A valine on a strand of the large ribosomal subunit protein uL13 from Synechococcus sp. sits where all three binding loops of our starting nanobody meet. That protein is the target, and the nanobody, with its loops CDR1, CDR2 and CDR3, is the binder.

Target sequence: MNKTYLPSQGAIERNWYVVDAADQRLGRLATEIARVLRGKHKPTYTPHMDTGDFVIVINADKVTVTGRKASQKLYRRHSGRPGGMKVETFAHLQQRLPERIIEQAVKGMLPKNALGRQLFTKLKVYRGAEHPHQAQQPEVLSIQTFAGDDN

Starting binder: QVQLQESGGGLVQPGGSLRLSCAASGFTFSRYDLSWVRQAPGEGREWVSSIFANSDVKYYADSVKGRFTIARDNVKNTLYLLMDSLKSDDTAVYYCARHISFAGRKSWGQGTQVTVSS

Structure prediction before any mutation:
Amino acid sequence: MNKTYLPSQGAIERNWYVVDAADQRLGRLATEIARVLRGKHKPTYTPHMDTGDFVIVINADKVTVTGRKASQKLYRRHSGRPGGMKVETFAHLQQRLPERIIEQAVKGMLPKNALGRQLFTKLKVYRGAEHPHQAQQPEVLSIQTFAGDDN
Amino acid sequence: QVQLQESGGGLVQPGGSLRLSCAASGFTFSRYDLSWVRQAPGEGREWVSSIFANSDVKYYADSVKGRFTIARDNVKNTLYLLMDSLKSDDTAVYYCARHISFAGRKSWGQGTQVTVSS
């Protein structure tokens, strides 16, 4: 197979992964999720095709940020009224819609085009420990690596 | 060096019970997500159960749900699989796996044989 061969979308095998967001740093978690969605962890990766996998995130309500970001990081939304921009802190949004925090972080790390929108559809975020994808038999995705144990 | 050593397998009649253990060394046990995986003769490896490091959330394959219980003891650095109501379909070599960063990377033990026969 030469390097110009491109597999069809129907031929691409896609795995499902589940990752626990509890006590994970948001930026680190989002970076690794984005890598898996894009397929950068697979030898079949090509930058213009969706060769990636599905990612289920659980315990989104327990994701962490560093330092004073819990009170200082701001999230914006529109209320649907004229002049109705709403602003809330990470801490407040985490209590209200923790899924949004992870979704926005991952979306910001994906291409800003049709491919990126397609990749984003493979992300499934849940606030608690339960998810409805057990039939897909998702494999554990472990994000934490500490060099002192193995390296 | 990283070591995972499974034990507790054996021969058991249908309906019986076993407790598998996986003794771990060479890494900070409490930091890692862990799994049990099994392989029947002539077949590929089949995921059985997993446990997350940070939340103790546990998952089971549908084929073992309600019969098997995964547990970890961070003091003894040991992962367990408590198997009840064993069936002939549960006959396999059972492996302990430590999940490393990036999807698919794992450290594996040597396995312990479980045989369920009447």

Every structure and outcome here comes from computation, with no assay behind it. Residues are numbered sequentially along each chain, not by an antibody scheme, and our valine is V140. Each design mutates the best binder so far, the incumbent, and is compared with it.

Problem: In CDR3, the binder's H99 rests against target V140. What consequence does H99W have for binding?

Solution: Predicted binding becomes far weaker, and the binder cannot be placed reliably on the target. Tryptophan's double ring may be too large for the space beside V140. H99 stays.

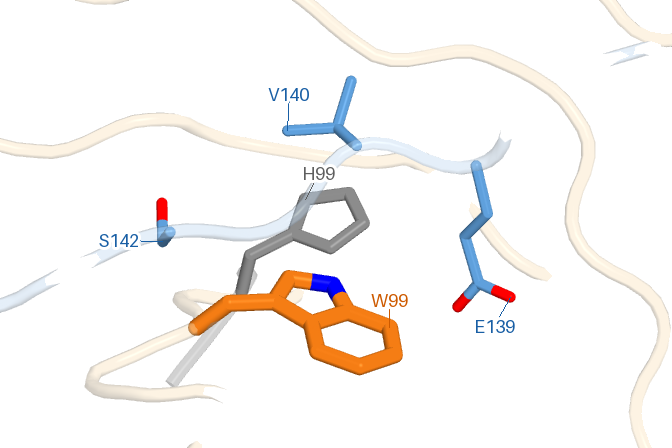
H99W beside target E139, V140 and S142, with the old side chain gray, the new one orange and target residues blue. These views use one predicted model apiece and draw its polar contacts as dashes; some don't hold up in repeat predictions, and the text doesn't count them.

Problem: R98, also in CDR3, only grazes target D150. Should R98H be avoided?

Solution: On balance yes, as predicted binding drops slightly. Histidine makes no lasting contact, although the binder's Y60 gains a backbone hydrogen bond to target Q134 and its F102 meets target V36 and L141. A long, positive side chain probably suits the target's acidic tail better, and R98 stays.

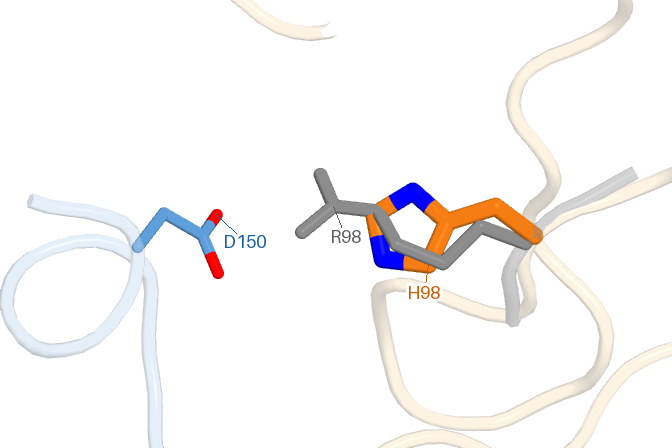
R98H beside target D150.

Problem: G104 in CDR3 brushes target E139. What does G104N do to binding?

Solution: Nothing notable; predicted binding holds steady. The asparagine hydrogen-bonds to target Y17, binder R31 reaches target T145 and A147, and binder W47 meets target Q137. A new hydrogen bond may only repay the cost of displacing water. The incumbent stands.

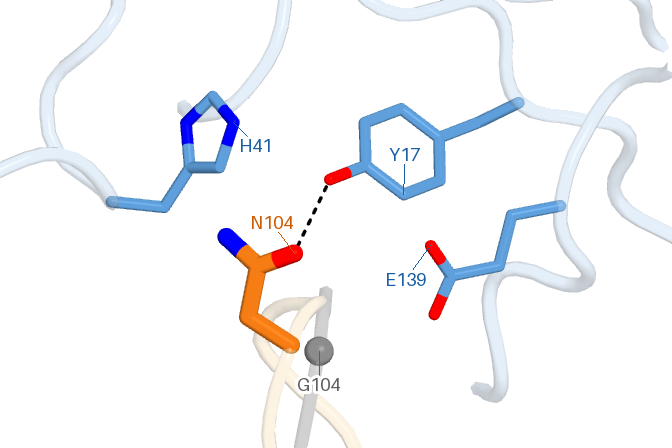
G104N with target Y17, H41 and E139.

Problem: T28 in CDR1 lightly touches target D149, and S55 in CDR2 hydrogen-bonds to target D20. What is the verdict on T28N with S55L?

Solution: Severely detrimental in the prediction, with no trustworthy docking arrangement. Leucine cannot replace serine's hydroxyl and would put a greasy group beside an aspartate. That makes it a plausible culprit, but neither mutation is tested alone. Both are dropped.

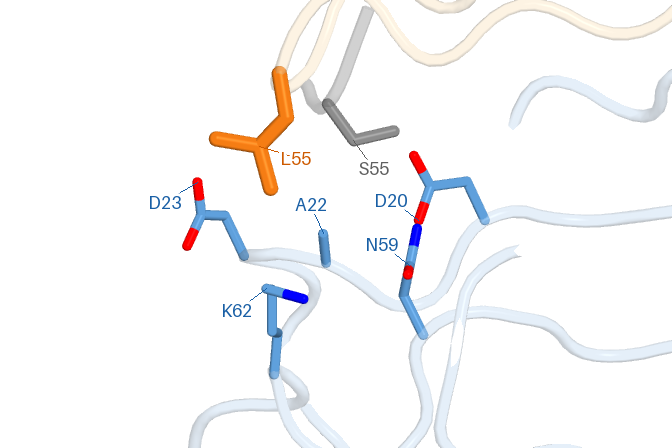
S55L with target D20, A22, D23, N59 and K62.

Problem: R31 in CDR1 lies against target F146. Before R31M goes on the order sheet, does it help or hurt?

Solution: Predicted binding suffers badly, and no dependable complex emerges. Methionine is long and flexible but uncharged, so the positive charge may matter this close to the target's acidic tail. R31 stays.

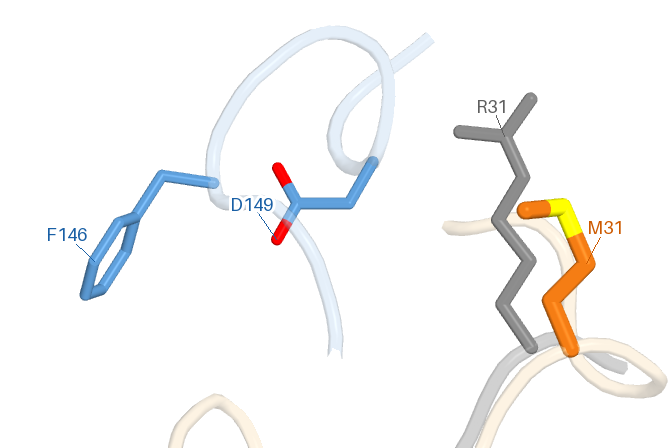
R31M beside target F146 and D149.

Problem: In CDR3, I100 skims target S142, while S101 skims target S142, I143 and Q144. What consequence do I100L and S101P have together?

Solution: Predicted binding becomes far stronger, and this design becomes the incumbent. L100 still only skims S142, whereas P101 settles against Q144. A fuller fit along this stretch of the target may explain the gain, though the credit cannot be divided between the mutations.

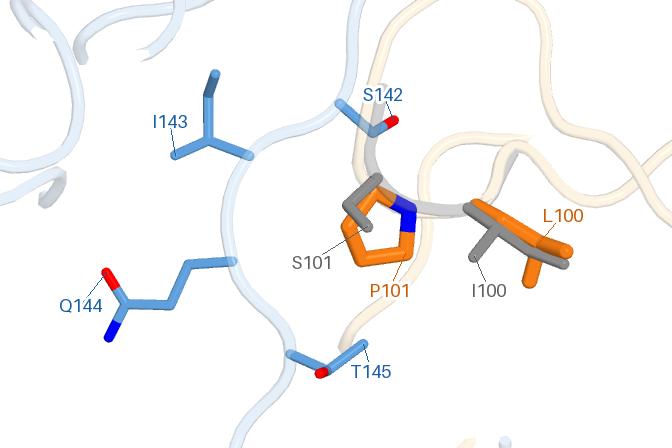
I100L and S101P with target S142, I143, Q144 and T145.

Problem: F29 in CDR1 has no consistent contact with the target. Should F29I be avoided?

Solution: No, it slightly boosts predicted binding and is carried forward. I29 has no consistent contact either. Binder N54 gains packing with target D23, while binder V57 loses it with target I58. The loops may settle differently, but the contacts offer no clear explanation.

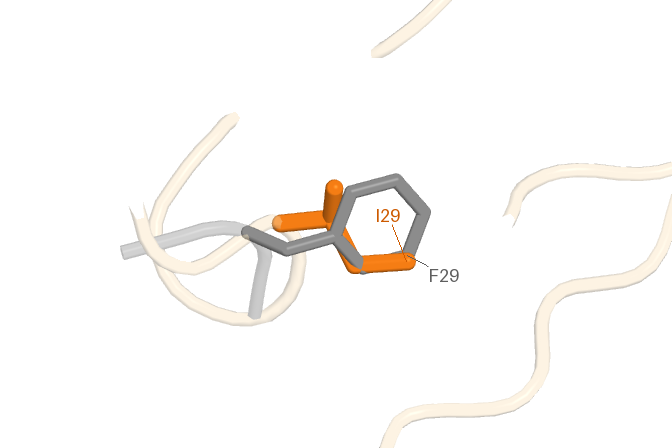
F29I, with no target residue near enough to draw.

Problem: In the incumbent, F102 of CDR3 leans on target E32 and shares a backbone-to-backbone hydrogen bond with target S142. What does F102P do to binding?

Solution: It strengthens predicted binding and joins the incumbent. Yet P102 holds no steady contact, and binder A103 loses a backbone hydrogen bond to target E32, so contacts do not explain the gain. Proline restricts the backbone and perhaps steadies a useful loop shape.

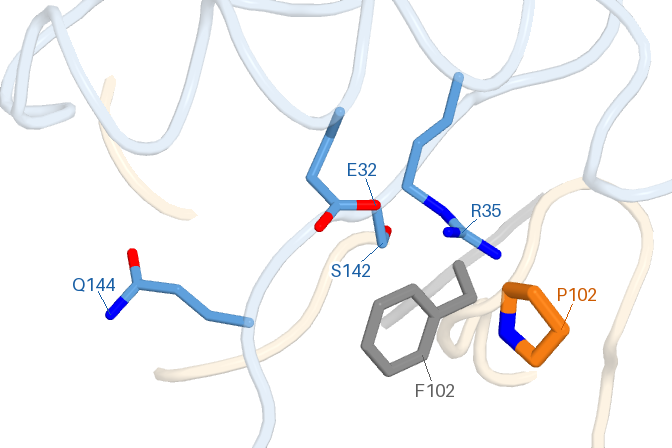
F102P with target E32, R35, S142 and Q144.

Problem: The backbone of G26 in CDR1 hydrogen-bonds to that of target D150. Your verdict on G26N?

Solution: Neutral, as modelled. The bond survives, and binder Q3 adds packing and a hydrogen bond with D150. A contact made through the backbone probably cares little about this change of side chain. We keep G26.

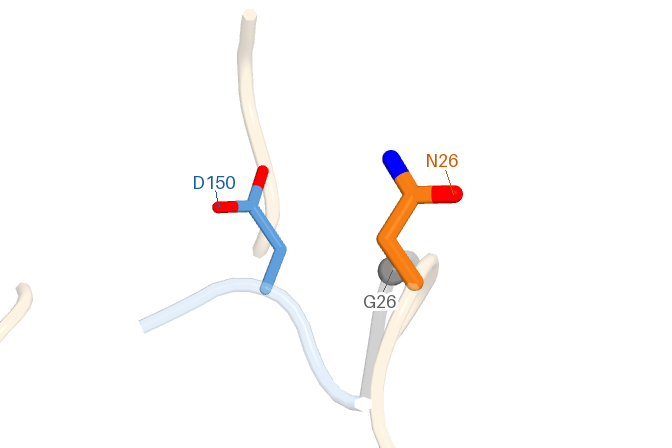
G26N beside target D150.

Problem: In CDR2, S50 just reaches target V140, while F52 nestles against target V18, D20, I58 and V140. Before we order S50L with F52R, does the pair help or hurt?

Solution: Predicted binding suffers greatly, and the binder shifts position. L50 packs against V140, but R52 only grazes target D20, A22 and Q24. Binder D33 loses its packing with V140 and binder N54 lets go of A22, while CDR1 gains contacts with the tail. A charge probably fits poorly on this largely hydrophobic patch, although crowding by L50 could contribute. Neither mutation is kept.

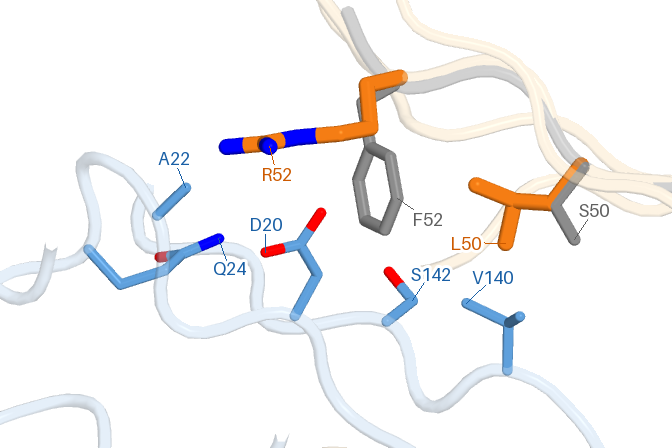
S50L and F52R with target D20, A22, Q24, V140 and S142, the old binder laid onto the new pose.

Problem: V57 in CDR2 touches target A129, and R105 in CDR3 hydrogen-bonds to the backbone of target N151. What follows from V57F with R105Y?

Solution: Binding is predicted to become far weaker, with no reliable placement of the binder. Extra bulk at 57, lost charge at 105, or both could be responsible. The incumbent stands.

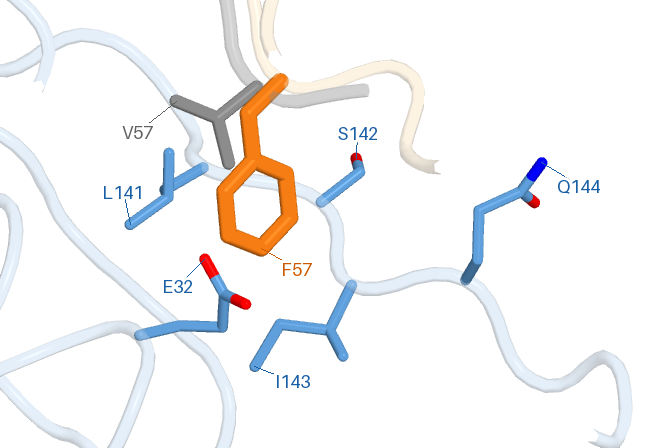
V57F, with target E32, L141, S142, I143 and Q144 drawn and the old binder laid onto the new pose.

Problem: Y32 in CDR1 packs against target F146 and D149, hydrogen-bonding to D149 and to the backbone of F146. Should Y32Q be avoided?

Solution: Yes, predicted binding drops. Glutamine merely brushes target Q144, and new hydrogen bonds from binder T28 and R31 to the tail do not compensate. Tyrosine likely suits this spot because it offers both a broad ring and a hydroxyl. Y32 stays.

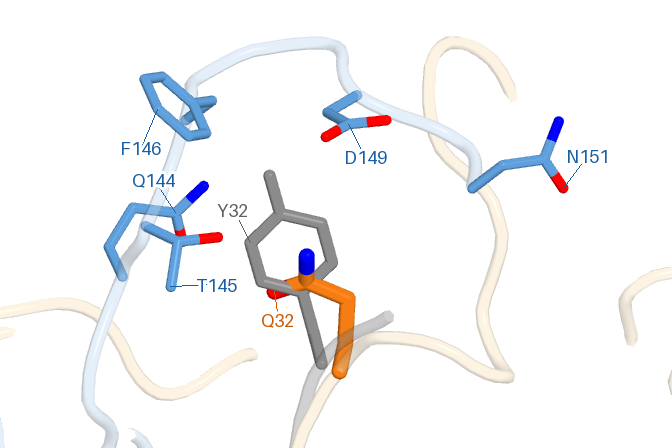
Y32Q with target Q144, T145, F146, D149 and N151.

Problem: R31 in CDR1 still lies against target F146 and now also forms a salt bridge with target D149. Before we order R31K, does it help or hurt?

Solution: It is predicted to be essentially neutral. Lysine keeps the F146 contact but loses the salt bridge. Set beside the methionine result, obtained on an earlier incumbent, this suggests that positive charge matters more than that particular bridge. We keep R31.

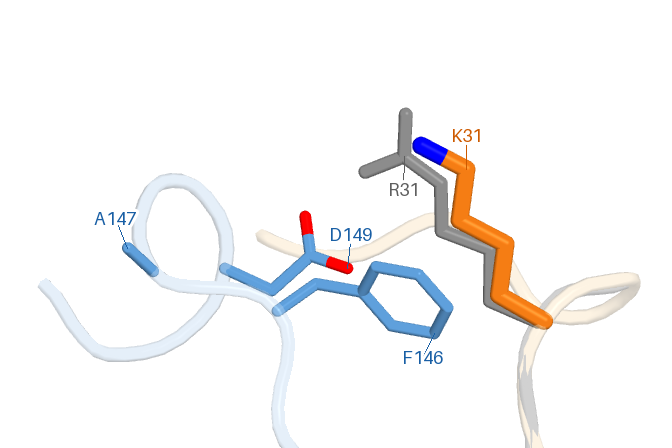
R31K with target F146, A147 and D149.

Problem: D33 in CDR1 touches target V140 and hydrogen-bonds to target S142, while F52 in CDR2 covers target V18, D20, I58 and V140. What is the verdict on D33S with F52L?

Solution: Neutral, by prediction. S33 keeps V140, bonds to the backbone of target L141, and reaches S142 through its own backbone. L52 keeps every partner except I58, which binder V57 picks up. Among other adjustments, binder N54 loses target A22 and D23. Leucine plausibly preserves the hydrophobic cover that arginine could not, though each comes with a second mutation. The incumbent stands.

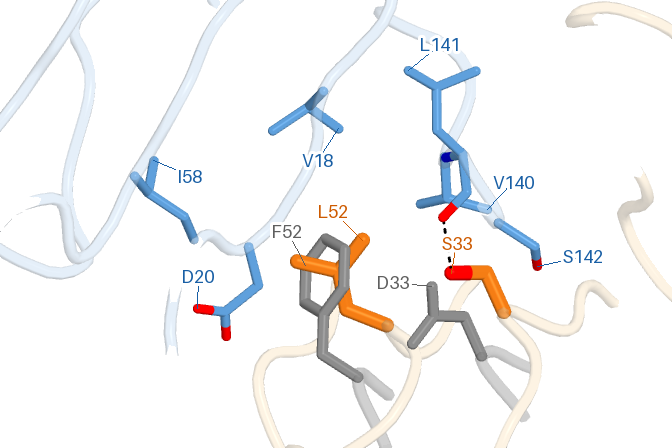
D33S and F52L with target V18, D20, I58, V140, L141 and S142.

Problem: P101 in CDR3 now lies along target I143, Q144 and T145. Before P101H goes on the order sheet, does it help or hurt?

Solution: Neither; predicted binding is essentially unchanged. Histidine keeps I143 and T145 and adds packing and a hydrogen bond with target E32. Binder R98 and R105 gain salt bridges to target D149 and D150, respectively. Since either ring serves, filling this space may matter more than proline's rigidity. P101 stays.

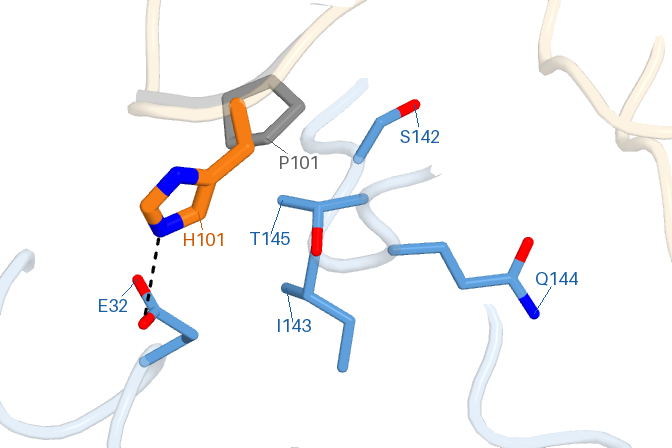
P101H with target E32, S142, I143, Q144 and T145.

The best design overall carries F29I, I100L, S101P and F102P. It is predicted to bind far better than the start, and its interface is modelled with confidence.

Final binder: QVQLQESGGGLVQPGGSLRLSCAASGFTISRYDLSWVRQAPGEGREWVSSIFANSDVKYYADSVKGRFTIARDNVKNTLYLLMDSLKSDDTAVYYCARHLPPAGRKSWGQGTQVTVSS

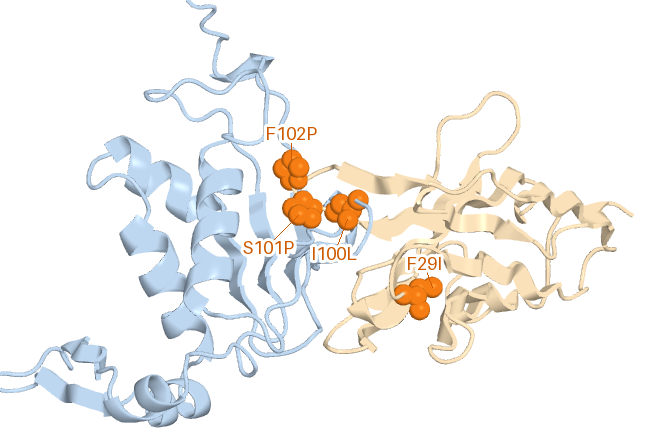
The whole final complex, with the target pale blue, the binder pale orange and the side chains that differ from the start as orange spheres.

So what does this target want? Over its V18, I58 and V140, the predictions favor a hydrophobic side chain at binder position 52, supported by Y59 and by histidine rather than tryptophan at 99. At the rim, the favored design keeps a small hydrogen-bonding S55 for target D20, a compact V57 for target A129, a small polar residue at 33 for target S142, and a positive K106 for target E139.

Along target I143 to T145, the predictions favor proline or histidine at binder position 101, flanked by L100 and P102. For target F146 and the acidic tail, they favor tyrosine at binder position 32 and a positive side chain at 31, with R98 and R105 retained. They argue against removing the charge at 31 or the ring at 32 and, less certainly because those mutations come in pairs, against charge at 52, added bulk at 50, 55 or 57, and tyrosine at 105. Extra contacts alone do not assure better predicted binding.